Student: The target is the D-alanyl carrier protein of Heyndrickxia ginsengihumi: MEKQEVFNMLAEVCQDDVVVNEPDIDLFEHNLLDSFGIITLLVEIEGRFGISIPITEFTREEWNTPNQIARKLAERE

The starting binder is a nanobody, numbered sequentially along its chain: QVQLQESGGGLVQPGGSLRLSCAASGSISSSYFMGWYRQAPGKQREPVAISISVDSTIYAEPVKGRFTISRDNAQNKVYLQMNSLKPEDTAVYYCWLGDASTGRNSWGQGTQVTVSS

This is the structural model for those sequences.
């Protein structure tokens, strides 16, 4: 998958294009992603990219920016 | 394999109520989420309500105060009580189960809810 596809998915989930324009923005500190958003993001990742991520592996410390999420998904490809 | 079976959909007038039910069967892990998504014609599938546990639930903003999710862990069932229904709630409603340990998602076949005068 390409980084741009990940960013576009995040913009849909967060309902804000800032995630495309500022890919190092902290999604949790800026209230772009909450518990509902985390769950829906993991569902969308599996549906779009076929990657299943247990919610227990999703940590706010390691998954808190668009760039970090893209890197994590690339590692699991 | 997890199988999900929805029931309770139908046609209702605006302001009416419906109760959806979903039963999960098959190889269900000990740690899972259940909930409801919906998809209206020409729109993306969207989350409606998610039960993280018996005591922890999350709702999409358009349904807060009108919809109530409840869960029966002993029977692996989830329910959605839908009150004050609006035409905008018209969609196919899908039961969803998310395995917390694997990240796998399971989906029901969907039940149609139509809100029309």
């Amino acid at each position: 998958m390409e980084k741009q596809e990940v960013f576009n998915m995040l913009a849909e989930v967060c309902q804000d294009d800032v995630v495309v324009n500022e890919p190092d923005i902290d999604l949790f500190e800026h209230n772009l992603l909450d518990s509902f958003g985390i769950i829906t993001l993991l569902v969308e990742i599996e549906g779009r990219f076929g990657i299943s991520i247990p919610i227990t592996e999703f940590t706010r410390e390691e998954w808190n920016t668009p760039n970090q999420i893209a890197r994590k998904l690339a590692e699991r490809e | 394999q997890v199988q999900l079976q929805e029931s309770g959909g139908g046609l209702v007038q605006p302001g009416g109520s419906l109760r959806l039910s979903c039963a999960a069967s098959g190889s269900i892990s000990s740690s899972y989420f259940m909930g409801w998504y919906r998809q209206a014609p020409g729109k993306q599938r969207e989350p409606v309500a998610i039960s993280i546990s018996v005591d922890s639930t999350i709702y999409a903003e358009p349904v807060k105060g009108r919809f109530t999710i409840s869960r029966d862990n002993a029977q692996n069932k989830v329910y959605l009580q839908m009150n004050s229904l609006k035409p905008e709630d018209t969609a196919v409603y899908y039961c969803w189960l998310g395995d917390a340990s694997t990240g796998r998602n399971s989906w029901g076949q969907g039940t149609q809810v139509t809100v029309s005068s």

Where do they meet?

Tutor: All structures and binding effects here are computed predictions, not laboratory measurements. The site is mostly helical, with hydrophobic target residues F36, I39, V43 and I55, acidic E44 and E46, and a loop at S52, I53 and P54. The binder covers it with its CDR loops and framework residues such as Y37, P47 and W107. The starting design is the current lead, against which each mutant is compared.

Student: What does A100→F do in the binder's CDR3?

Tutor: Computed binding goes down. A100 makes a backbone-to-backbone hydrogen bond with target I55. Phenylalanine rests against target I55 and T56 instead, and binder I52 loses target I39. The ring probably fails to repay the lost bond.

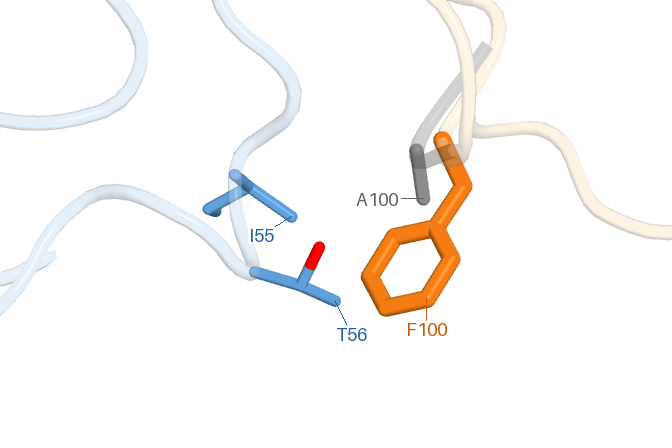
A100→F beside target I55 and T56, with the old side chain gray, the new one orange and target residues blue. Here and below, any dashes link polar atoms that lie close in one sampled model; some don't hold up in repeat predictions, and the text doesn't count them.

Student: And G103→K, in the same loop?

Tutor: Predicted binding is far weaker. G103 lies lightly against target E46, S52, I53 and P54, whereas the lysine mutant cannot be placed reliably. A long side chain may not fit there.

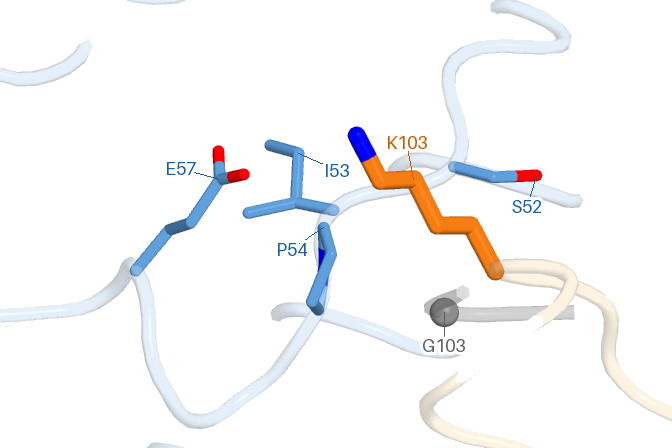
G103→K laid onto the earlier design's pose, with target S52, I53, P54 and E57.

Student: What about Y59→F in CDR2?

Tutor: Computed binding is about the same. Either ring only grazes target F36, so the hydroxyl seems dispensable. Binder Q44 loses its hydrogen bond to target E12 and binder I58 loses target S35, apparently at little cost.

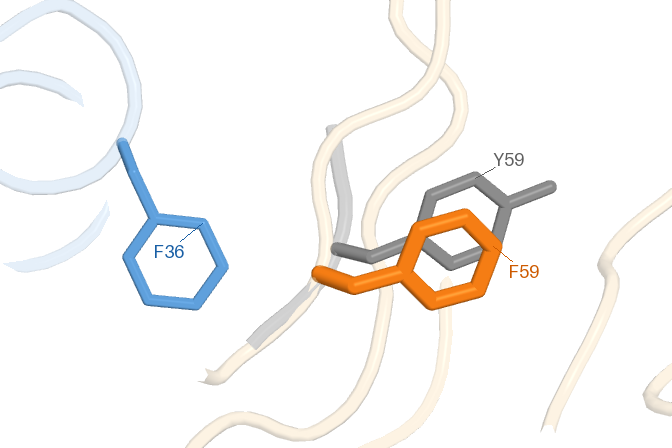
Y59→F near target F36.

Student: How does S101→M in CDR3 fare?

Tutor: Predicted binding hardly moves. Methionine, like serine, just brushes target P54, so its extra length finds nothing new to cover.

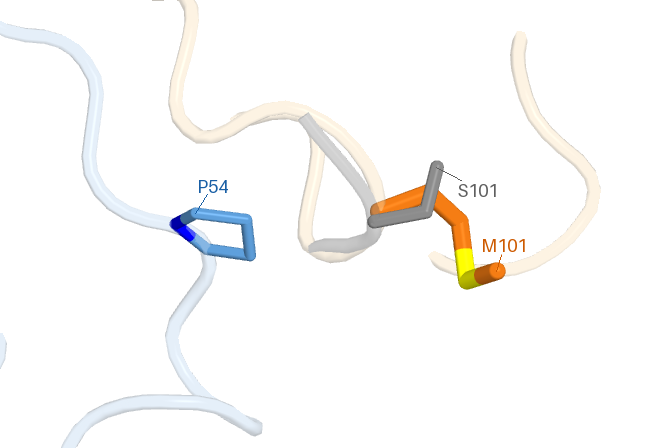
S101→M near target P54.

Student: And N105→I, further along CDR3?

Tutor: Computed binding goes up sharply, and this mutant becomes the current lead. N105 touches target V43 and hydrogen-bonds to target E46. Isoleucine gives up the bond but sits against both, plausibly suiting the valine and the carbon stem of the glutamate. Binder F33 also gains target I39, and binder Y37 gains contact and a hydrogen bond with target E44, so the benefit may extend beyond one side chain.

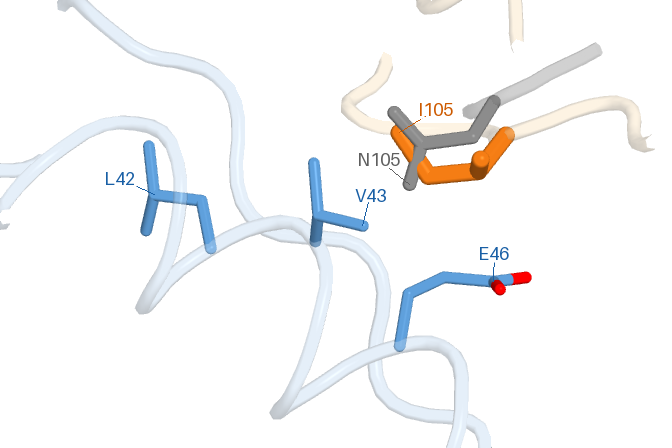
N105→I with target L42, V43 and E46.

Student: What happens with F33→Y in CDR1?

Tutor: Predicted binding is essentially unchanged. Phenylalanine contacts target I39 and I55, while tyrosine keeps only I39. The hydroxyl brings no evident benefit on this hydrophobic patch, and F33 stays.

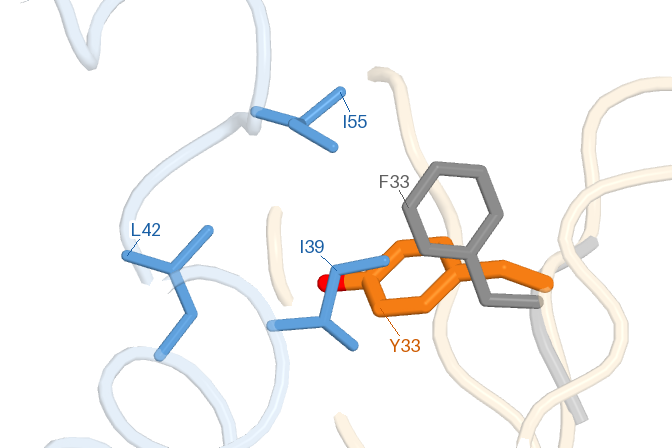
F33→Y with target I39, L42 and I55.

Student: What of T102→W in CDR3?

Tutor: Computed binding drops steeply. Threonine skims target S52, I53 and P54, and tryptophan skims only S52 and P54. That small difference does not explain so large a fall, though the bulky ring might disturb the loop.

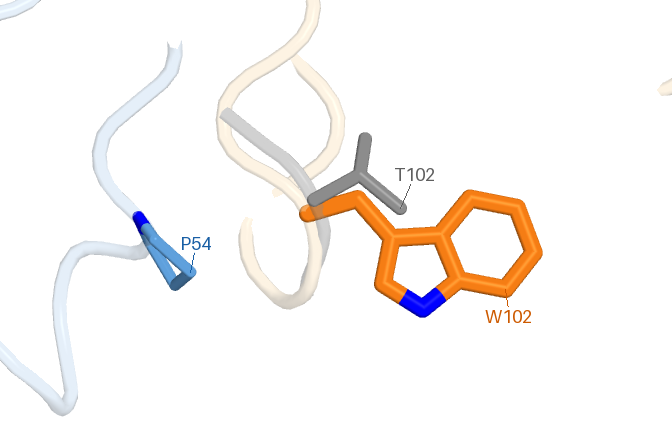
T102→W near target P54.

Student: And I58→L in CDR2?

Tutor: Predicted binding is stronger, so the current lead now carries N105→I + I58→L. Both isomers lie against target S35 and F36. With the partners unchanged, a better fit from leucine's different branching is only an inference.

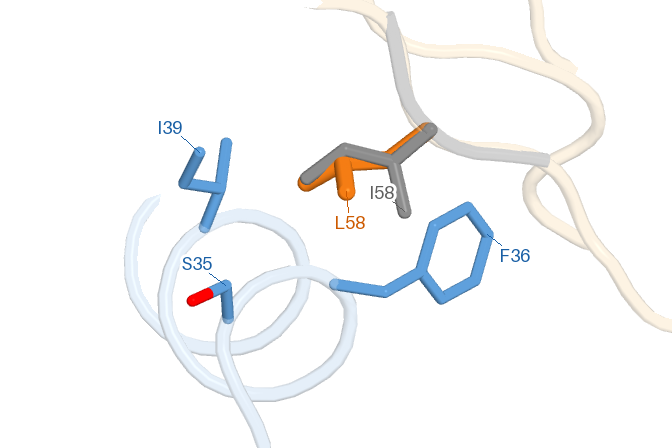
I58→L with target S35, F36 and I39.

Student: What does T102→R give?

Tutor: Computed binding goes down. The pose moves, and arginine brushes target E46 and G47 instead of the loop at S52 to P54. Binder F33 trades target I55 for V43, while binder Y37 loses target V43 and switches its hydrogen bond from target E44 to T40. Both large replacements fare poorly, suggesting that position 102 suits a compact residue.

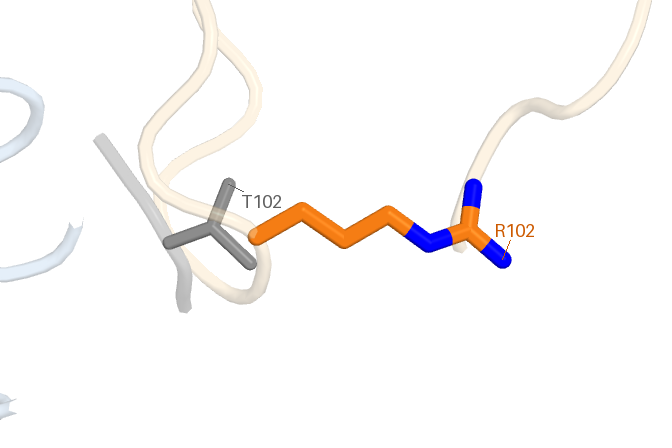
T102→R with the old binder laid onto the new pose, and no target residue close enough to draw.

Student: How about Y59→W?

Tutor: Predicted binding is weaker. Tryptophan makes the same glancing contact with target F36 as tyrosine, so the contacts leave the decline unexplained.

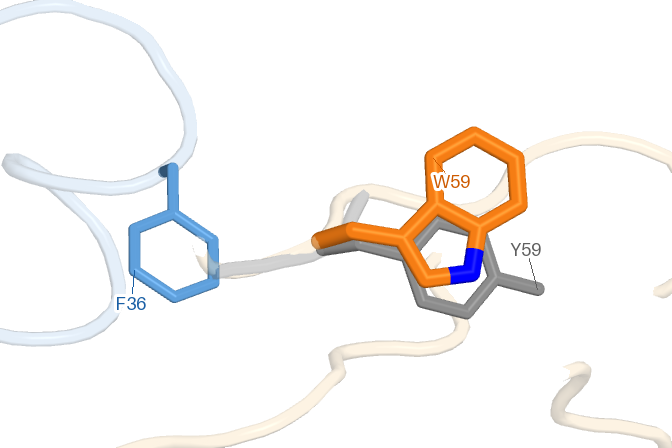
Y59→W near target F36.

Student: And I105→V?

Tutor: Computed binding holds about level. Valine still meets target V43 and E46, which suggests that a branched hydrophobic side chain matters more than its exact length. The current lead keeps isoleucine.

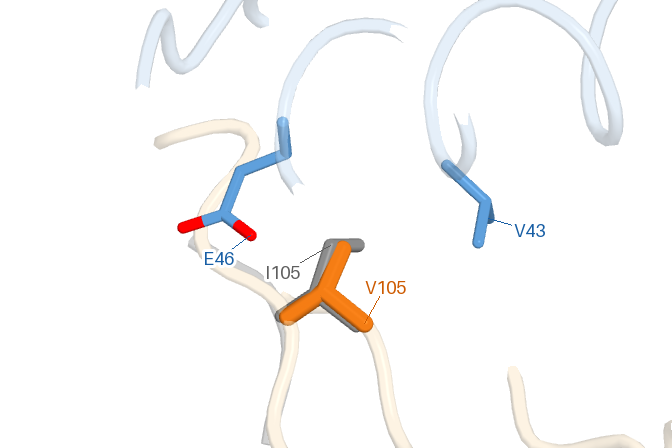
I105→V with target V43 and E46.

Student: What comes of R104→P in CDR3?

Tutor: Predicted binding is much weaker. Arginine has only a faint contact with target S52, yet with proline no dependable binding arrangement emerges. Proline restricts the backbone and removes its amide hydrogen, so it may distort the loop.

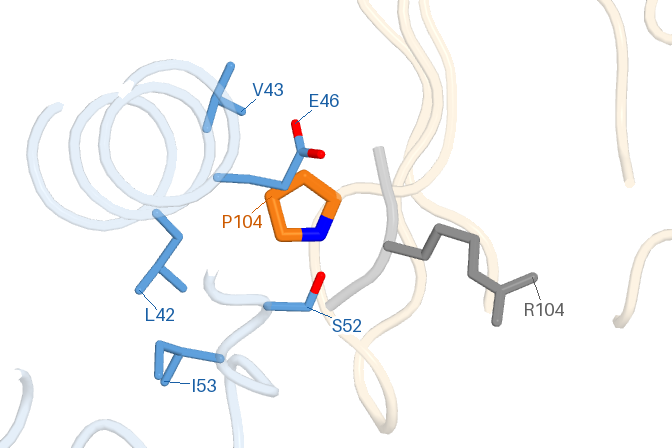
R104→P with target L42, V43, E46, S52 and I53.

Student: What about Y59→L?

Tutor: Computed binding stays much the same. Leucine also just grazes target F36, so an aromatic ring seems unnecessary. Of the replacements here, only the largest, tryptophan, carries a cost.

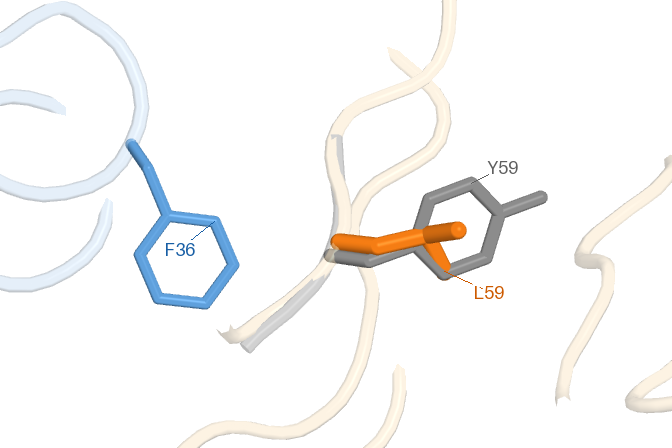
Y59→L near target F36.

Student: How does G103→V turn out?

Tutor: Predicted binding is weaker. Where glycine makes only light contacts, valine presses against target L42 and P54. But binder A100 loses its backbone bond to target I55, and binder W96 loses target I39. The side chain may nudge CDR3 out of position.

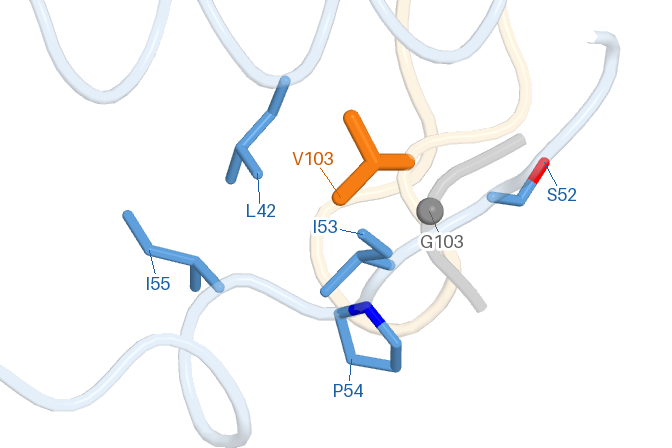
G103→V with target L42, S52, I53, P54 and I55.

Student: And W96→I, at the base of CDR3?

Tutor: Computed binding is little changed, although tryptophan covers target I39 and V43 and isoleucine hardly reaches V43. Binder Y37 also lies less closely against target E44, and binder I52 loses target I39. Binder F33 picks up target V43, which may partly compensate. W96 stays.

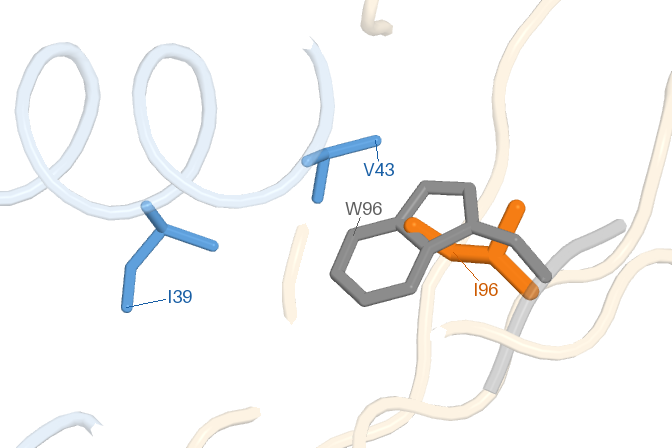
W96→I with target I39 and V43.

Student: What does G103→S do?

Tutor: Computed binding goes down. Serine contacts target S52 and I53 more closely than glycine and hydrogen-bonds to the I53 backbone, but the bond between binder A100 and target I55 disappears again. Lysine, valine and serine all do worse, so the loop probably needs glycine's smallness or backbone freedom.

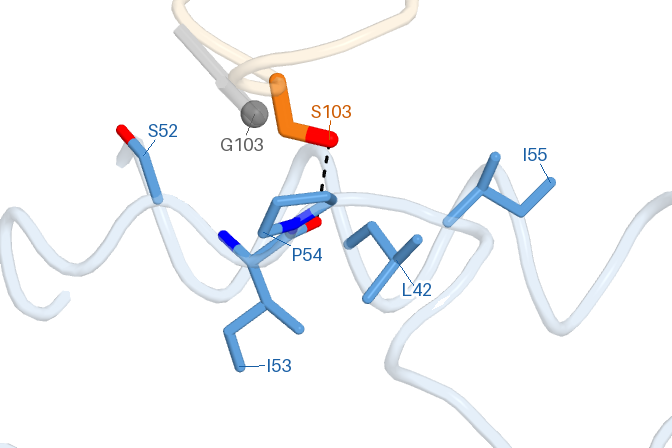
G103→S with target L42, S52, I53, P54 and I55.

Student: Which design is best overall?

Tutor: The one with N105→I + I58→L, whose predicted binding is far stronger than the starting design's, with a confidently modelled interface: QVQLQESGGGLVQPGGSLRLSCAASGSISSSYFMGWYRQAPGKQREPVAISISVDSTLYAEPVKGRFTISRDNAQNKVYLQMNSLKPEDTAVYYCWLGDASTGRISWGQGTQVTVSS

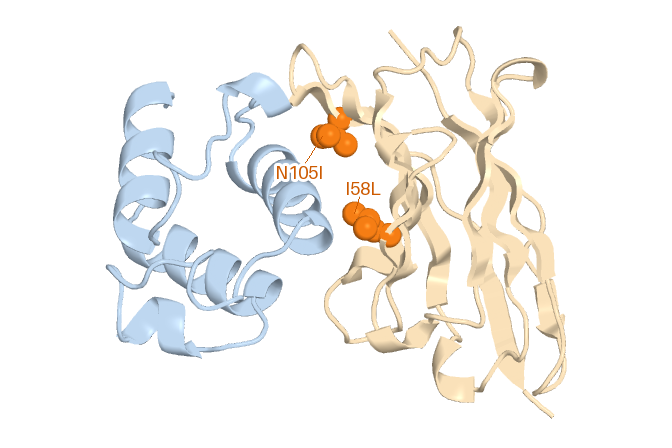
The final complex, with the target pale blue, the binder pale orange and side chains that differ from the start as orange spheres.

Student: So what does this target want from a binder?

Tutor: The predictions favor hydrophobic cover for its helical face. Binder P47, I50, L58 and A60 surround target F36; binder F33, I50, I52 and W96 meet target I39; and binder Y37, W96, I105 and W107 meet target V43. Target E44 takes a hydrogen bond from binder Y37 and a salt bridge from binder R45. Many of these positions go unvaried, so their roles rest on the modelled contacts alone.

The clearest preferences on the binder are isoleucine or valine at 105 and leucine over isoleucine at 58. The predictions also favor keeping A100, T102 and G103 small, preserving the backbone bond to target I55. Positions 33, 96 and 101 tolerate the substitutions tried, and 59 accepts phenylalanine or leucine. They disfavor tryptophan at 59, large residues at 100 and 102, proline at 104, and every replacement tried for G103, even those that add contacts.